Engineer: The target is a bacterial ABM domain-containing protein, and the binder is an antibody Fv.

Target sequence: MDNTGKRKSLYKGQPGVVLKMQAKEGKGDELFEVATDLHYNGDVDGPVDWVLCRTKNNPDVLWAFEFYKDDASFERHYSNPAMDEGHQRILDLLGEMPMRADVEIVSSDKTDR

Starting Fv: VH: EVQLVESGGGLVQPGGSLRLSCAASGFTFSIYPMSWVRQAPGKGLEWVSVIRKGGSTKYADSVKGRFTISRHNSKNTLYLQMNSLRAEDTAVYYCARFTFADAVWGQGTTVTVSS VL: DIVMTQSPSFLSASVGDRVTITCRASQGISLKLAWYQQKPGKAPKLLIYAANILQSGVPSRFSGSGSGTEFTLTISSLQPEDFATYYCQQMDISLIWTFGQGTKLEIK

Where do they meet?

Analyst: Mainly along a helical stretch of the target from Tyr78 to Asp92, and the loop and strand that follow. Numbering is sequential along each chain. The structures and all effects on binding come from calculation, and none is measured.

Engineer: What does light-chain S30Q/Y49I do?

Analyst: Predicted affinity falls sharply. Light-chain Ser30 in CDR-L1 hydrogen-bonds to target Asp92, and framework Tyr49 to target Arg100. Glutamine moves the first polar group outward, and isoleucine removes the second. The variant has no reliable pose, and neither change can be singled out.

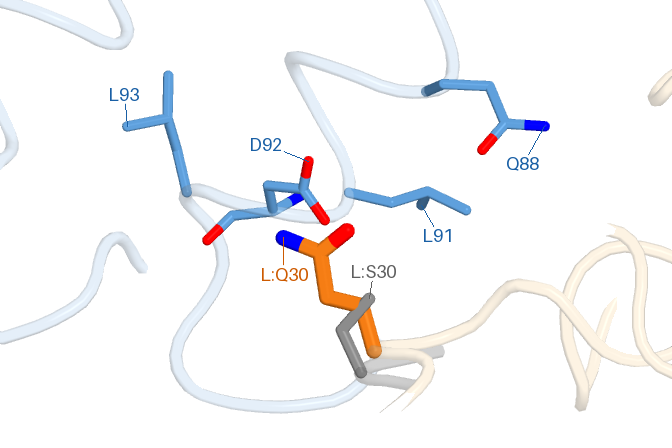
Light-chain S30Q is overlaid on the baseline pose near target Leu91 and Asp92, with the old side chain gray, the new one orange and target residues blue. In every panel, a dashed line is a polar contact in that particular model; a bond that most other predictions lack is treated as absent in the text.

Engineer: And light-chain S30M alone?

Analyst: It is also a large predicted loss, with no dependable placement. Methionine cannot replace serine's hydrogen bond to target Asp92, which suggests that a long nonpolar side chain suits this spot poorly.

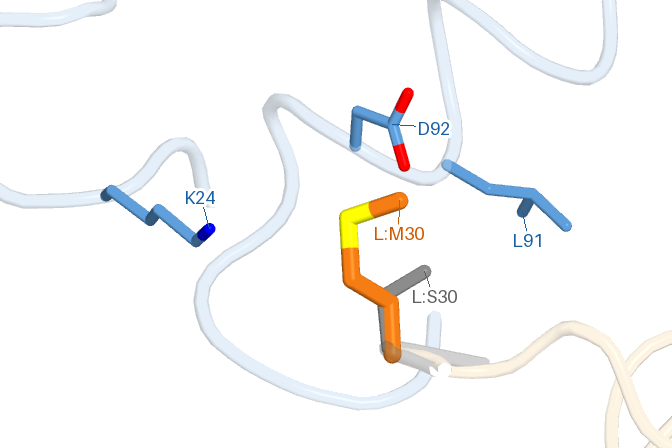
Light-chain S30M is overlaid near target Lys24, Leu91 and Asp92.

Engineer: How about heavy-chain A101G with light-chain L31I?

Analyst: The calculation strongly disfavors it. Heavy-chain Ala101 in CDR-H3 rests against target Tyr78, and light-chain Leu31 against target Leu91, Leu94 and Met97. Glycine may loosen the loop, or isoleucine's branching may fit that hydrophobic patch badly, but no trustworthy structure emerges to tell.

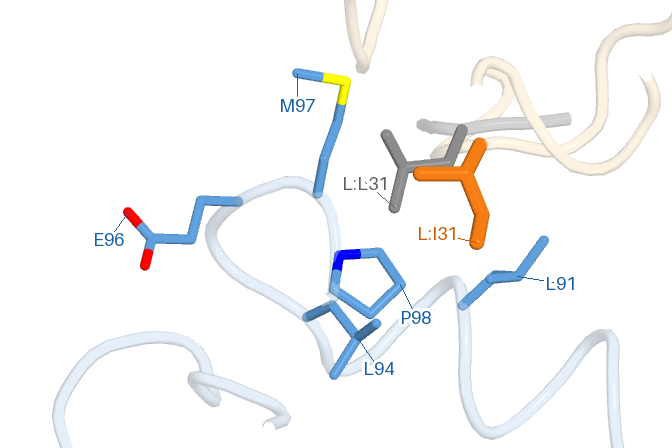
Light-chain L31I is overlaid beside target Leu91, Leu94 and Met97.

Engineer: What happens with heavy-chain F100I, in CDR-H3?

Analyst: Predicted affinity is much lower. The phenylalanine lies against target Asp84, His87 and Leu91, and its backbone hydrogen-bonds to Asp84. The new pose is uncertain, but isoleucine probably cannot cover the ring's broad footprint.

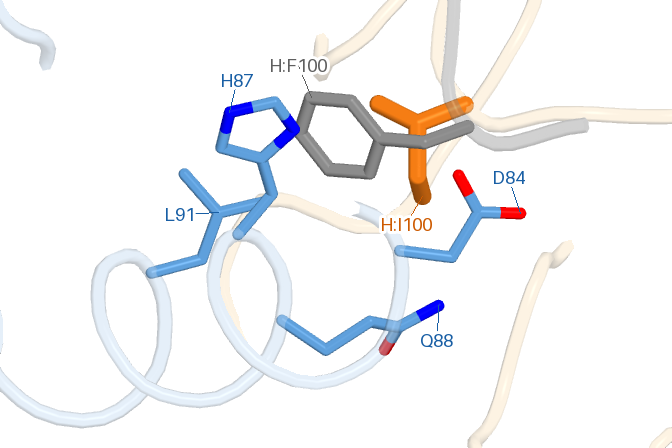
Heavy-chain F100I is overlaid among target Asp84, His87 and Leu91.

Engineer: And light-chain N52L/I53G, in CDR-L2?

Analyst: Predicted affinity is about the same, so the baseline stays. Light-chain Leu52 still touches target Met97 and trades a hydrogen bond to the Pro98 backbone for packing, while light-chain Gly53 nearly loses target Arg100. Elsewhere, CDR-H3 gains contacts with target Tyr78 but loses one with Pro81, and hydrogen bonds to target Ser79 and Asp92 disappear. These shifts may cancel.

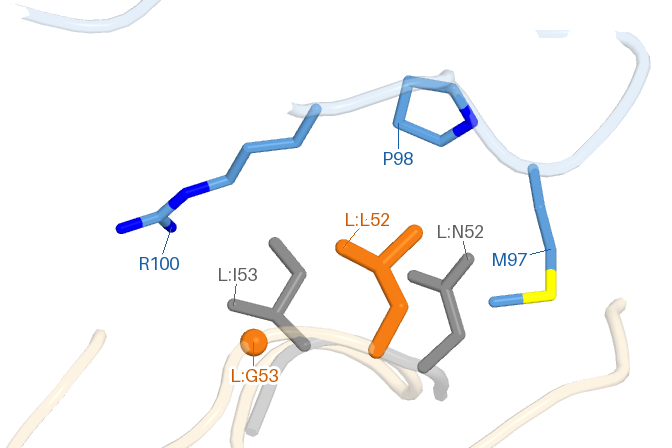
Light-chain N52L/I53G appears with target Met97, Pro98 and Arg100.

Engineer: What about heavy-chain T99Y with light-chain I93Q?

Analyst: That variant is expected to be a far weaker binder, and its placement is unresolved. Heavy-chain Thr99 touches target Pro81, and light-chain Ile93 in CDR-L3 touches target Glu85 and Gln88. Tyrosine could crowd the helix, or glutamine could disturb the packing.

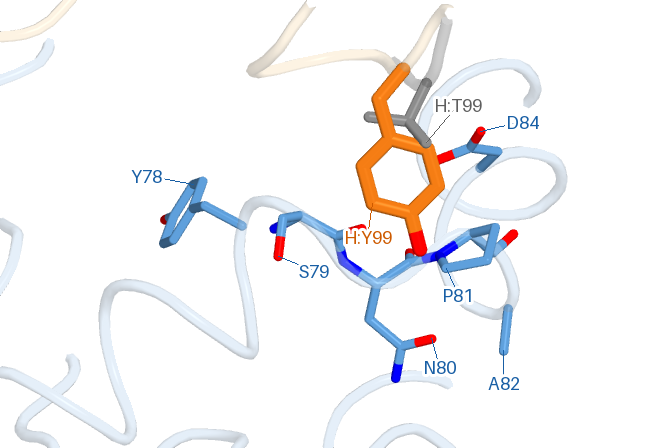
Heavy-chain T99Y is overlaid near target Tyr78, Ser79 and Pro81.

Engineer: How does light-chain S30K/L31R fare?

Analyst: Predicted affinity drops steeply. Lysine might seem a match for target Asp92, but arginine brings charge to the hydrophobic patch that light-chain Leu31 covers. That mismatch is only an inference, since the changes come together and yield no credible pose.

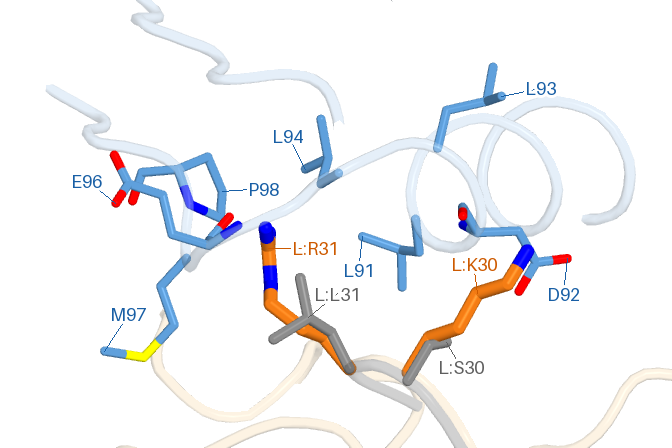
Light-chain S30K/L31R is overlaid beside target Leu91, Asp92, Leu94 and Met97.

Engineer: And heavy-chain R97H with light-chain L31K?

Analyst: It is a large predicted loss, again without a settled structure. Heavy-chain Arg97 only grazes target Ser79, though it may support CDR-H3. The lysine puts charge where leucine meets nonpolar target residues, so either change could be responsible.

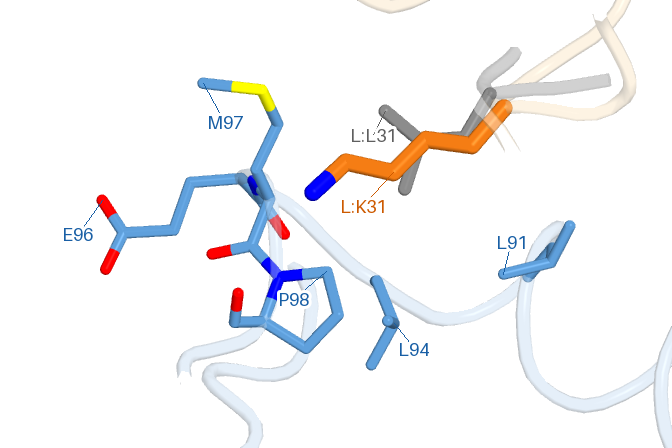
Light-chain L31K is overlaid near target Leu91, Leu94 and Met97.

Engineer: What does heavy-chain F100P give?

Analyst: It gives much lower predicted affinity and no reliable pose. Proline removes the aromatic ring and constrains a backbone that hydrogen-bonds to target Asp84. Taken with the isoleucine result, this suggests the ring matters.

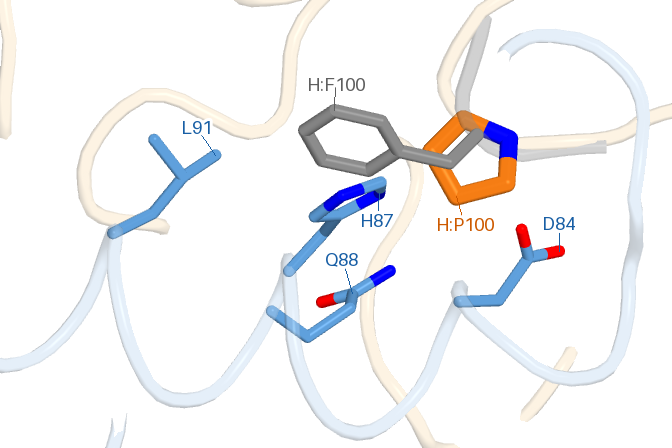
Heavy-chain F100P is overlaid beside target Asp84, His87 and Leu91.

Engineer: What about light-chain K32R, in CDR-L1?

Analyst: It is heavily disfavored by the calculation. The lysine forms a salt bridge with target Asp92 and both touches and hydrogen-bonds to target Gln88. Arginine keeps the charge, so its larger, flat head may be the problem, although its position cannot be established.

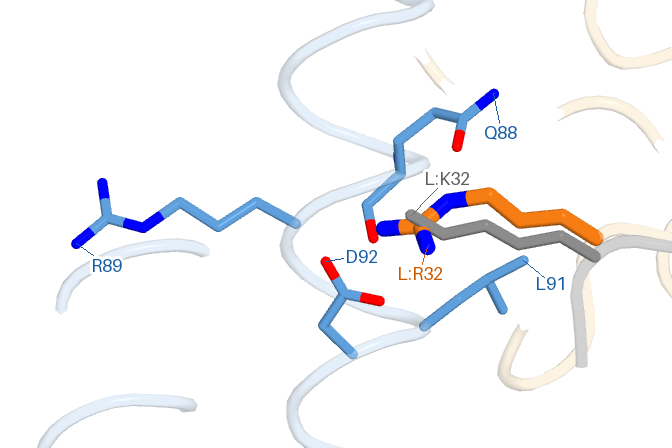
Light-chain K32R is overlaid near target Gln88 and Asp92.

Engineer: And heavy-chain Y32H/D102P?

Analyst: Predicted affinity falls a long way. Heavy-chain Tyr32 in CDR-H1 leans on target Pro81 and hydrogen-bonds to the backbone of target Ser79, which heavy-chain Asp102 merely brushes. Histidine may not reach as far, and proline may distort CDR-H3. The modelled complex is too uncertain to decide.

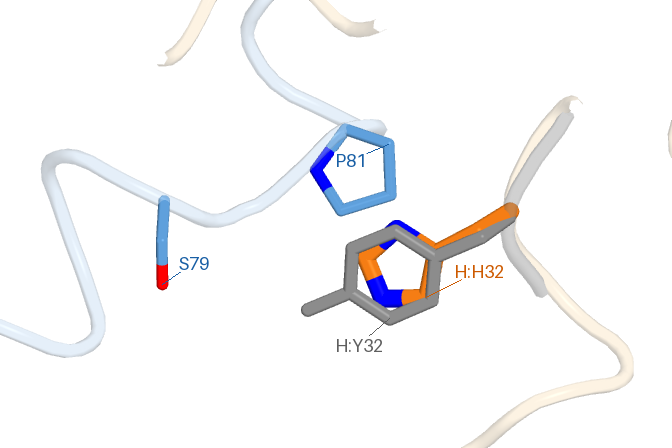
Heavy-chain Y32H is overlaid beside target Ser79 and Pro81.

Engineer: How does light-chain I93L do?

Analyst: It is expected to bind far more weakly, and it has no dependable pose. Leucine only moves a branch of the side chain that meets target Glu85 and Gln88, and those contacts do not explain so large an effect.

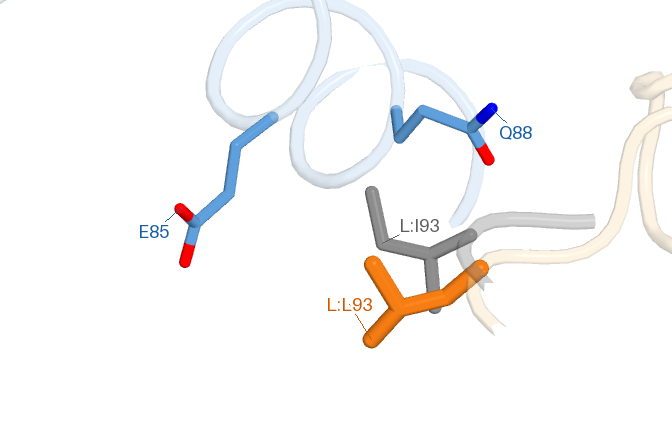
Light-chain I93L is overlaid near target Glu85 and Gln88.

Engineer: What about light-chain I53F?

Analyst: Predicted affinity rises sharply, and this variant becomes the baseline. Isoleucine contacts only target Arg100, whereas phenylalanine reaches target Pro98 as well. Aromatic faces pack well against both proline and arginine, which plausibly explains the gain from this single change.

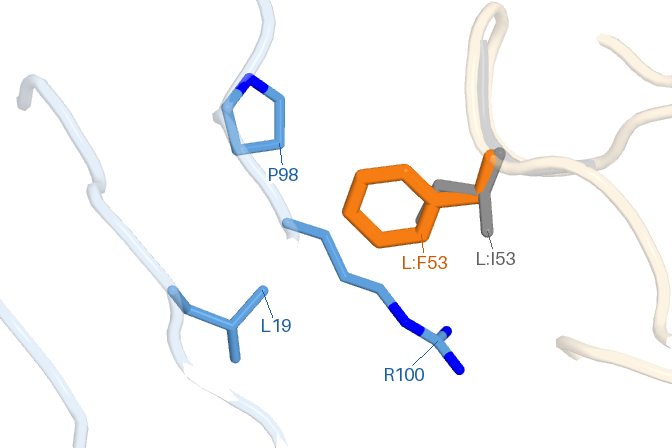
Light-chain I53F appears with target Leu19, Pro98 and Arg100.

Engineer: On that baseline, what does light-chain S30N/A51V do?

Analyst: It is a predicted gain, and both changes carry forward. Light-chain Ser30 hardly reaches the target in that baseline, while asparagine hydrogen-bonds to target Lys24 and Asp92. Its short amide may fit where the longer side chains do not, though those are judged on the starting design. Light-chain Val51 meets target Met97, where alanine makes no lasting contact, and light-chain Leu31 adds target Glu96. The credit cannot be divided between the changes.

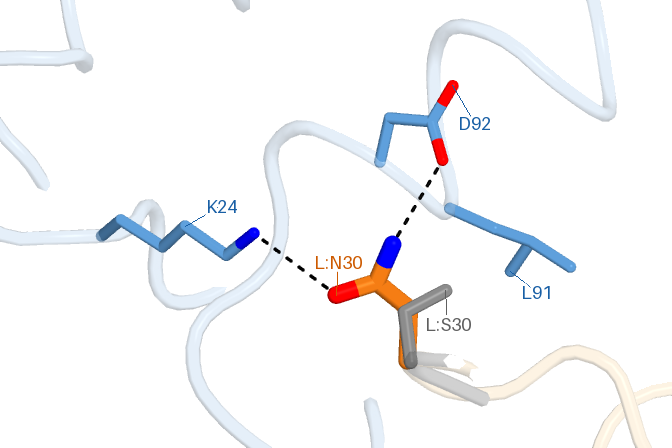
Light-chain S30N appears with target Lys24, Leu91 and Asp92.

Engineer: And light-chain Q55K/W97R?

Analyst: Predicted affinity is higher, so the pair joins the baseline. Light-chain Lys55 in CDR-L2 forms a salt bridge with target Glu75, where glutamine has no stable contact. Light-chain position 97 in CDR-L3 has none before or after. CDR-H3 gains packing and a backbone hydrogen bond with target Tyr78 while shedding some packing on Ser79, Pro81 and Asp84. The salt bridge is a likely contributor, but no variant isolates it.

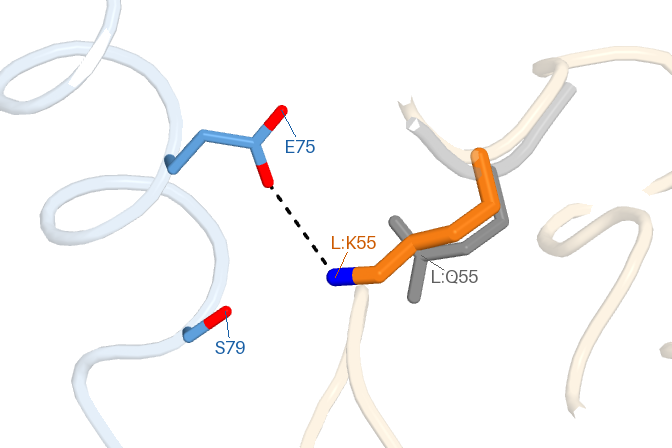
Light-chain Q55K appears with target Glu75 and Ser79.

Engineer: What comes of heavy-chain I31K with light-chain L31F?

Analyst: Predicted affinity is essentially unchanged, and the baseline stays. Heavy-chain Lys31 gives up most of isoleucine's contact with target Pro81. Light-chain Phe31 keeps target Leu94, Glu96 and Met97 and exchanges Leu91 for Gly95. Light-chain Tyr49 gains a hydrogen bond to target Arg100, while light-chain Phe53 loses a contact with target Leu19. The hydrophobic patch seems to accept a ring, at least in this pairing.

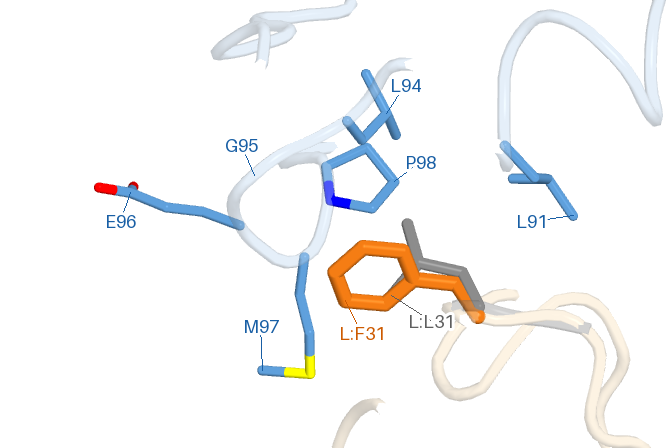
Light-chain L31F appears with target Leu91, Leu94, Gly95 and Met97.

Engineer: And light-chain I93S?

Analyst: The calculation finds little difference, so it is not kept. Isoleucine's contacts with target Asp84, Glu85 and Gln88 give way to a hydrogen bond to Asp84, and heavy-chain Phe100 picks up target Gln88. These may compensate, so bulk does not seem essential here. The leucine result comes from a different baseline.

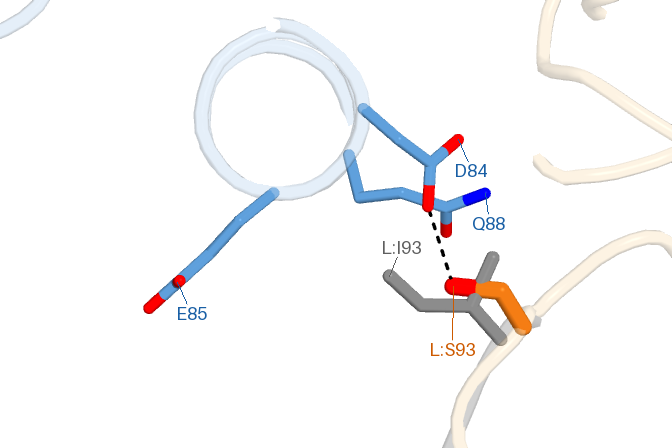
Light-chain I93S appears with target Asp84, Glu85 and Gln88.

Engineer: Which design is best overall?

Analyst: The one carrying light-chain S30N/A51V/I53F/Q55K/W97R, with the heavy chain unchanged. Its predicted affinity is far above that of the start, and its interface is modelled with confidence.

Final Fv: VH: EVQLVESGGGLVQPGGSLRLSCAASGFTFSIYPMSWVRQAPGKGLEWVSVIRKGGSTKYADSVKGRFTISRHNSKNTLYLQMNSLRAEDTAVYYCARFTFADAVWGQGTTVTVSS VL: DIVMTQSPSFLSASVGDRVTITCRASQGINLKLAWYQQKPGKAPKLLIYAVNFLKSGVPSRFSGSGSGTEFTLTISSLQPEDFATYYCQQMDISLIRTFGQGTKLEIK

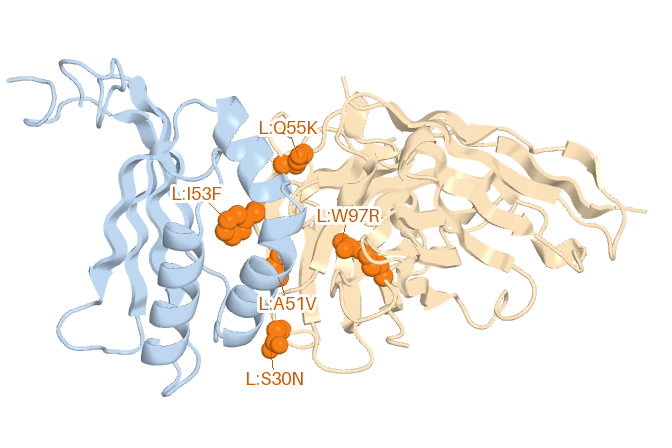
The whole final complex shows the target in pale blue and the binder in pale orange, with side chains that differ from the start as orange spheres.

Engineer: What does this target want from a binder?

Analyst: The predictions favor a hydrophobic center, with heavy-chain Phe100 against target Tyr78, His87 and Leu91, and light-chain Leu31 against target Leu91, Leu94 and Met97. The clearest single gain is an aromatic ring at light-chain 53, over target Pro98 and Arg100.

Around that center, they favor light-chain Lys32 paired with target Asp92. Paired changes also support a short amide at light-chain 30 for target Lys24 and Asp92, a small hydrophobe at light-chain 51 for target Met97, and a positive charge at light-chain 55 for target Glu75.

They disfavor isoleucine or proline at heavy-chain 100, long side chains at light-chain 30 and, less certainly, charge at light-chain 31. Even similar residues call for care, since light-chain K32R and I93L each bring a large predicted loss in the starting design.